The target is a rhodanese domain-containing protein from Sporocytophaga.

Target sequence: MLISVGILSFTLNKNDNPFTEEYLIEPSELARILNSSTAKQPVIFNMGPMQPIKGSVNVGIGNSTSGMNQLQTKVSKLNKNQFIVIYCGCCAMQNCPNVKQPYDFLKNAGFENFKILNIKSSLSEDWVNKGYPMN

Starting minibinder sequence: NEELKILKEMLEKLYSFMDELAVELYKVYYKIKDPGEKKRFFAFMDKINPKLMKISMKIQKEIEELQ

All structures and binding outcomes here are predicted by computation, and none comes from an assay.

## Trial 1: position 19

What does D19→L, in the binder's first helix, do to binding?

Prediction: It weakens binding sharply. D19 only grazes target G60 and I61, yet with leucine no reliable complex emerges. Such light contact does not explain the loss, though the site may need a polar side chain.

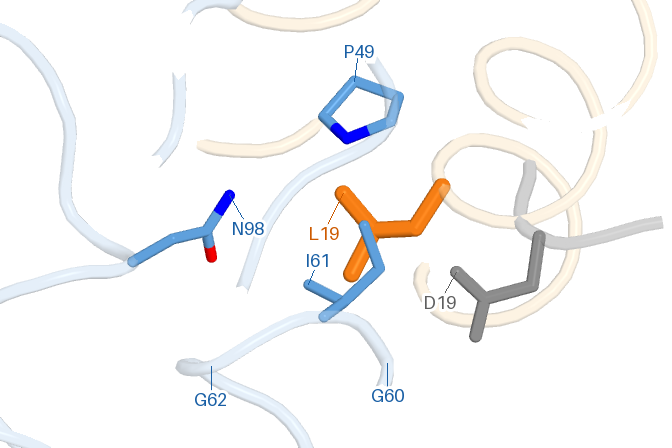
D19→L overlaid on the earlier pose near target G60 and I61, with the old side chain gray, the new one orange and target residues blue. These views use one predicted model apiece and draw its polar contacts as dashes; the text counts only contacts that most of the models share.

## Trial 2: positions 15 and 42

How does the starting design respond to Y15→S in helix 1 with F42→Y in helix 2?

Prediction: Binding is severely impaired, and the binder has no dependable placement. Y15 lies against target I61, N63 and S64 and hydrogen bonds to N63, while F42 nestles among target M50, P52, L123, S124 and V128. Serine removes one ring and tyrosine brings a hydroxyl to a mostly nonpolar patch, so either could be costly.

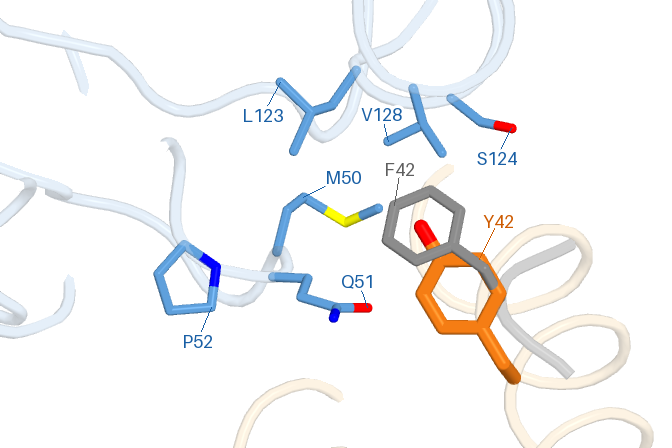
F42→Y among target M50, P52, L123, S124 and V128.

## Trial 3: positions 46 and 49

What follows from D46→E and N49→F, both in helix 2?

Prediction: The pair strengthens binding. E46 keeps the aspartate's hydrogen bonds to target S122 and S124 and adds one to the S124 backbone, while giving up packing against M50. F49 rests on target P49 and M50 as asparagine did, but with a broader, nonpolar face. Either may be responsible, and both pass into the new incumbent, the best design so far.

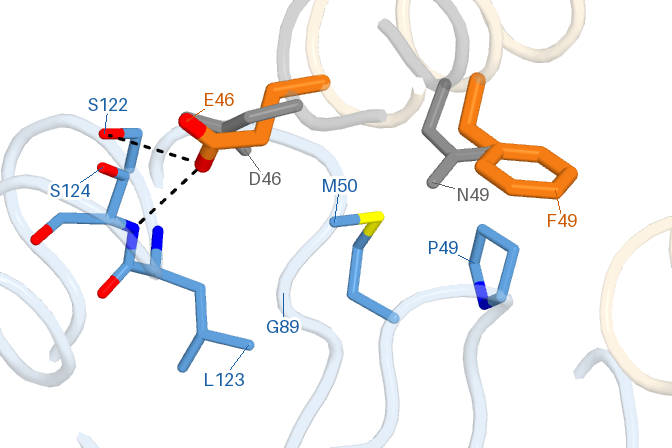
D46→E and N49→F beside target P49, M50, S122 and S124.

## Trial 4: position 12

How does the incumbent fare with E12→I in helix 1?

Prediction: Binding becomes far weaker, with no credible pose. E12 hydrogen bonds to target T65, including its backbone. Isoleucine's hydrocarbon side chain cannot do this, which probably costs the binder an anchor.

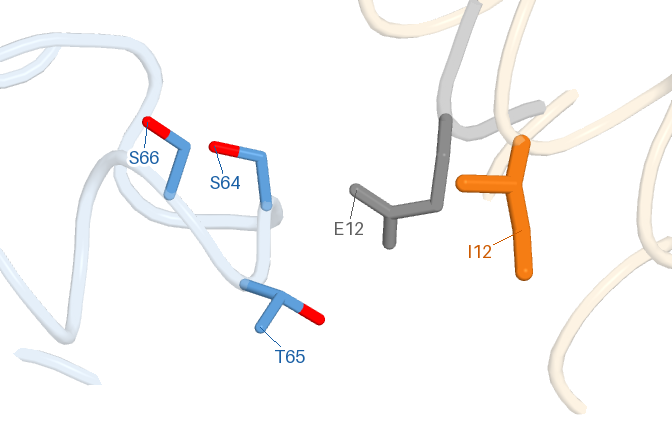
E12→I overlaid on the earlier pose near target S64, T65 and S66.

## Trial 5: position 49

What is the effect of F49→E in helix 2?

Prediction: The substitution greatly impairs binding and leaves the complex uncertain. F49 covers target P49 and M50, neither of which offers a charged partner. Burying a carboxylate there is likely to be expensive.

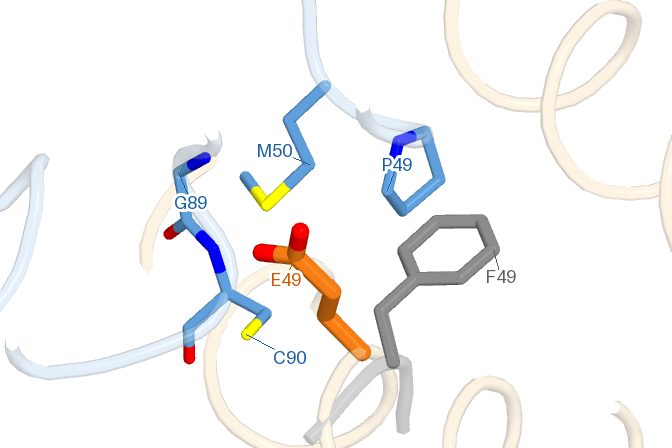
F49→E near target P49, M50 and C90.

## Trial 6: positions 12 and 46

What happens when E12→R in helix 1 accompanies E46→N in helix 2?

Prediction: Binding weakens drastically, and no trustworthy pose remains. E12 hydrogen bonds to target T65, and E46 to target S122 and S124. Arginine reverses one charge, while asparagine is shorter and neutral, so both sites may be disrupted. Their shares cannot be separated.

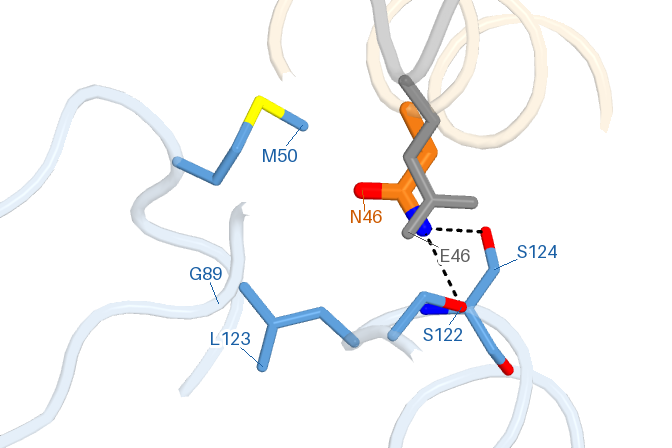
E46→N near target S122, L123 and S124.

## Trial 7: position 46

How does E46→P, within helix 2, affect binding?

Prediction: It impairs binding. The hydrogen bonds to target S122 and S124 vanish, and proline merely brushes M50, Q51 and S124. Binder Y26 also shifts, losing its packing on target M50 and Q51 and moving its backbone hydrogen bond from Q51 to M50. The missing carboxylate and a strained helix are both plausible causes.

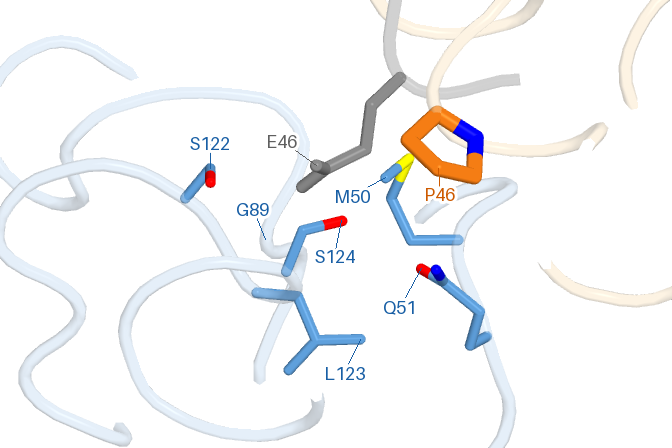
E46→P near target M50, Q51, S122 and S124.

## Trial 8: positions 29 and 49

What comes of combining Y29→L in helix 1 with F49→Y in helix 2?

Prediction: Binding is much weaker, without a convincing complex. Y29 has only marginal contact with target P52 and M134, whereas F49 sits against P49 and M50. The added hydroxyl may fit poorly there, but the substitution at 29 could also be responsible.

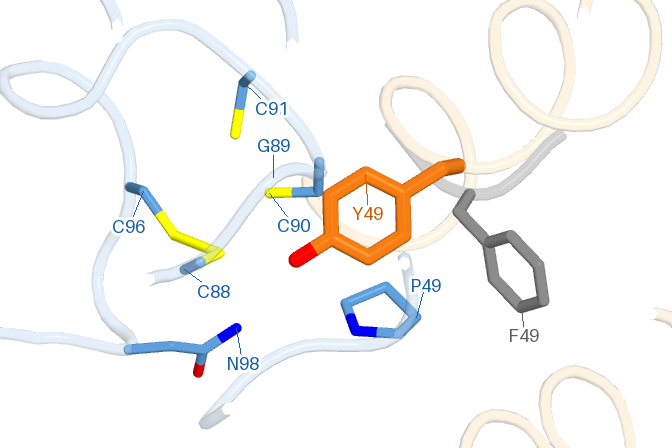
F49→Y overlaid on the earlier pose near target P49, G89, C90 and C91.

## Trial 9: positions 22 and 49

How do A22→E in helix 1 and F49→V in helix 2 perform together?

Prediction: They weaken binding. E22 still contacts target P49 and adds a hydrogen bond to target N46, and V49 still meets target P49 and M50. Binder M53 now reaches P49, and binder Q60 bonds to target N63. These gains may be outweighed by crowding at 22 or by valine's smaller surface.

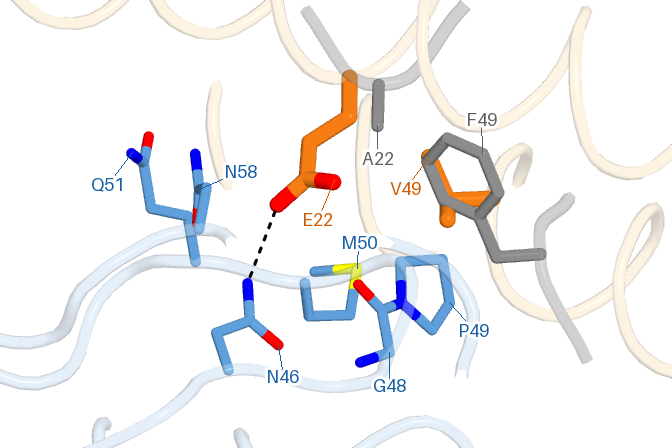
A22→E and F49→V near target N46, P49 and M50.

## Trial 10: position 22

What does A22→V, in helix 1, do by itself?

Prediction: Binding is impaired. Valine touches target P49 just as alanine does, and binder Y30 gains a hydrogen bond to target Q51. The contacts show no obvious defect, but branched valine may be too bulky here, and it suits a helix less well.

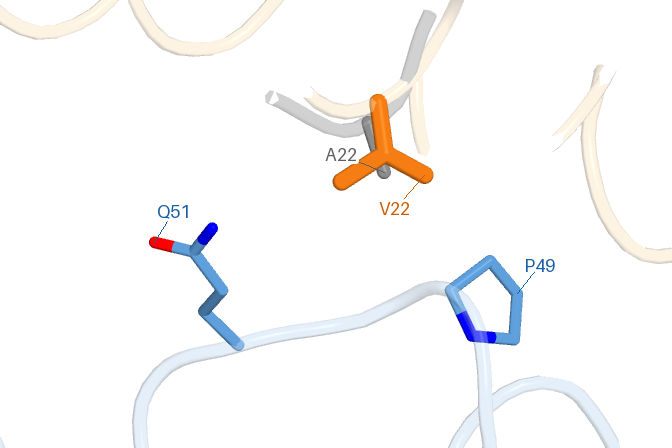
A22→V beside target P49 and Q51.

## Trial 11: positions 22 and 29

What results from A22→Y with Y29→V, both in helix 1?

Prediction: The two weaken binding heavily, leaving no reliable pose. A22 sits against target P49, and Y29 skims P52 and M134. Every larger residue tried at 22 accompanies a loss, suggesting limited room, although valine at 29 may contribute.

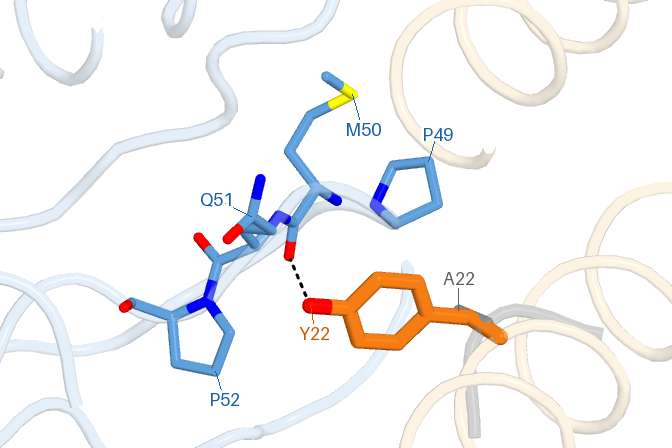
A22→Y near target P49, M50, Q51 and P52.

## Trial 12: position 45

How does binding respond to M45→A in helix 2?

Prediction: It is essentially unchanged. Alanine retains methionine's contact with target M50, so the longer side chain seems to add little. The incumbent keeps M45.

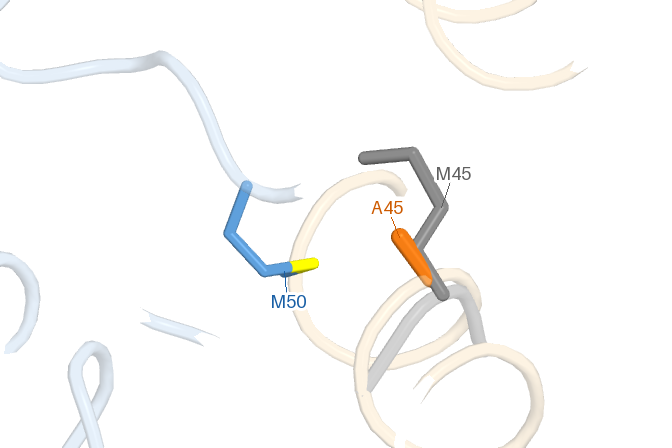
M45→A beside target M50.

## Trial 13: position 15

What does Y15→S, in helix 1, do on its own?

Prediction: It weakens binding. Serine still touches target I61 but loses the packing on N63 and S64 and the hydrogen bond to N63. Binder D19 also loses a bond to the I61 backbone, and new contacts from binder E12, M18 and M53 do not compensate. Tyrosine's reach and broad ring appear to matter.

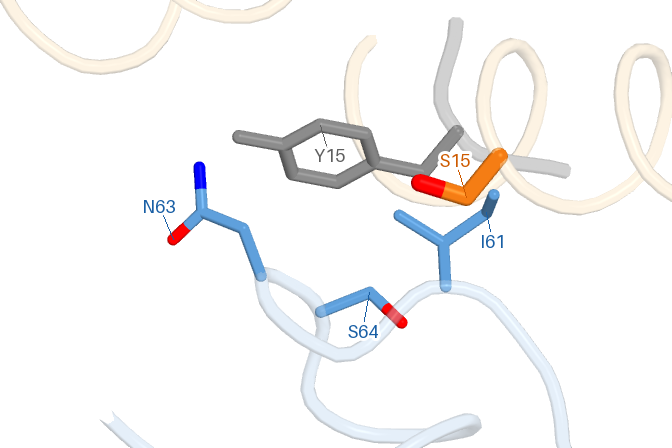
Y15→S beside target I61, N63 and S64.

## Trial 14: positions 29 and 42

Where do Y29→L in helix 1 and F42→T in helix 2 leave the design?

Prediction: Binding is badly impaired, and the binder's placement is unresolved. Small, polar threonine probably cannot cover target M50, P52, L123, S124 and V128 as F42 does. Y29 is peripheral, but its replacement is never tested alone and cannot be cleared.

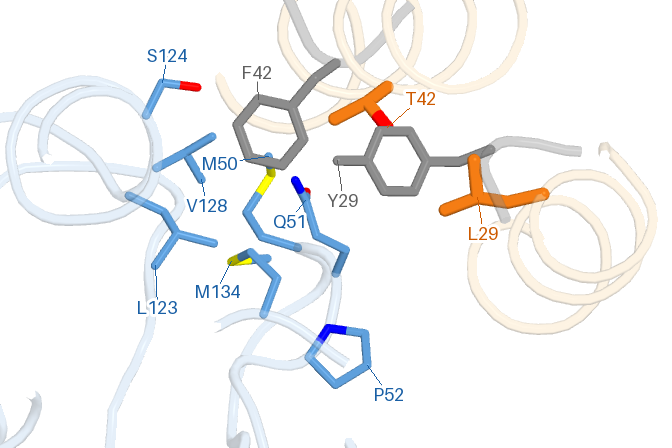
F42→T and Y29→L near target M50, P52, L123, V128 and M134.

## Trial 15: position 50

What is the consequence of P50→N in helix 2?

Prediction: It improves binding greatly, and this variant becomes the incumbent. Both residues only graze target C90, so direct contact does not explain the gain. Asparagine restores the backbone NH that proline lacks, perhaps letting the helix settle better. Binder M53 trades target P97 for C91 and binder Q60 bonds to target N63, while D19 loses its bond to the target's I61 backbone and E46 its packing on target S124.

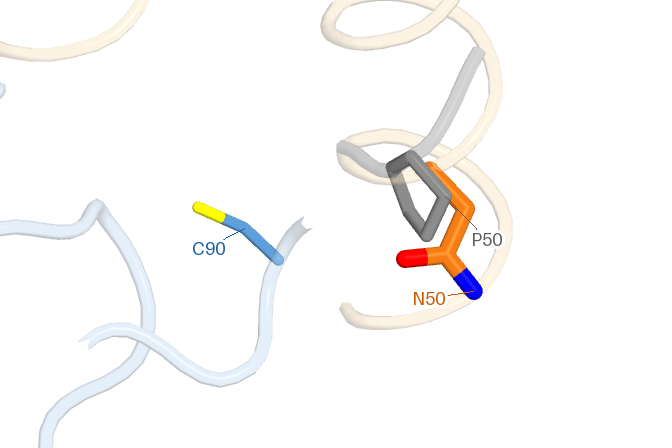
P50→N beside target C90.

## Trial 16: position 18

What happens with M18→Q in helix 1?

Prediction: Binding weakens substantially. M18 lightly touches target I61, and glutamine lightly touches I61 and P49. Binder M53 regains target P97, but binder Q60 loses its bond to N63. These small shifts hardly account for the drop, and methionine may instead support the binder's own hydrophobic packing.

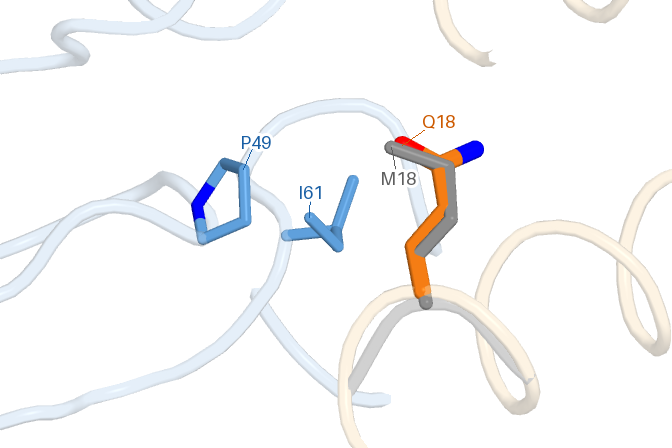
M18→Q near target P49 and I61.

## What the target wants

The best design is the incumbent from trial 15. It carries D46→E, N49→F and P50→N, and is predicted to bind far more strongly than the starting design.

Final sequence: NEELKILKEMLEKLYSFMDELAVELYKVYYKIKDPGEKKRFFAFMEKIFNKLMKISMKIQKEIEELQ

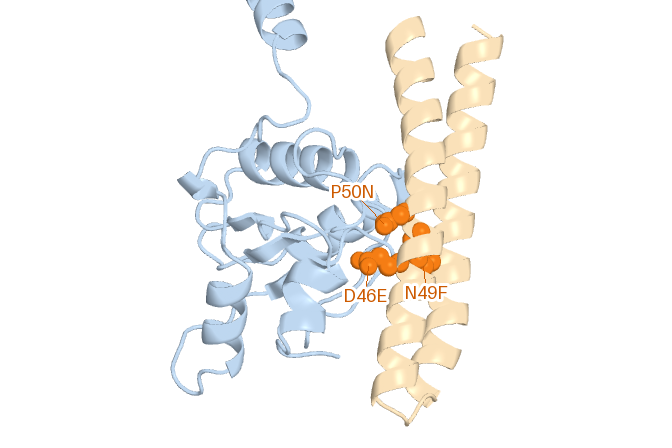
The whole final complex, with the target pale blue, the binder pale orange and side chains that differ from the start as orange spheres.

The predictions favor nonpolar cover around target P49 and M50, supplied by binder F42 and F49, with a small alanine at 22. Binder Y26 packs on target M50 and Q51, while binder M53 and M57 extend the contact to target C90, C91 and P97, though these three binder positions are never varied. Position 45 tolerates alanine.

Around this patch, the predictions favor hydrogen-bonding side chains: binder E12 at target T65, Y15 at target N63, and E46 at target S124 and the L123 backbone. They also favor asparagine over proline at binder position 50, and keeping M18 and D19 despite their light contacts.

The choices to avoid, on these predictions, are proline at 46 or 50, glutamate at 49, extra bulk at 22, serine at 15, glutamine at 18, and the hydrophobic replacements tried at 12 and 19. Replacing Y29 or F42 also looks risky, although that evidence comes only from paired substitutions.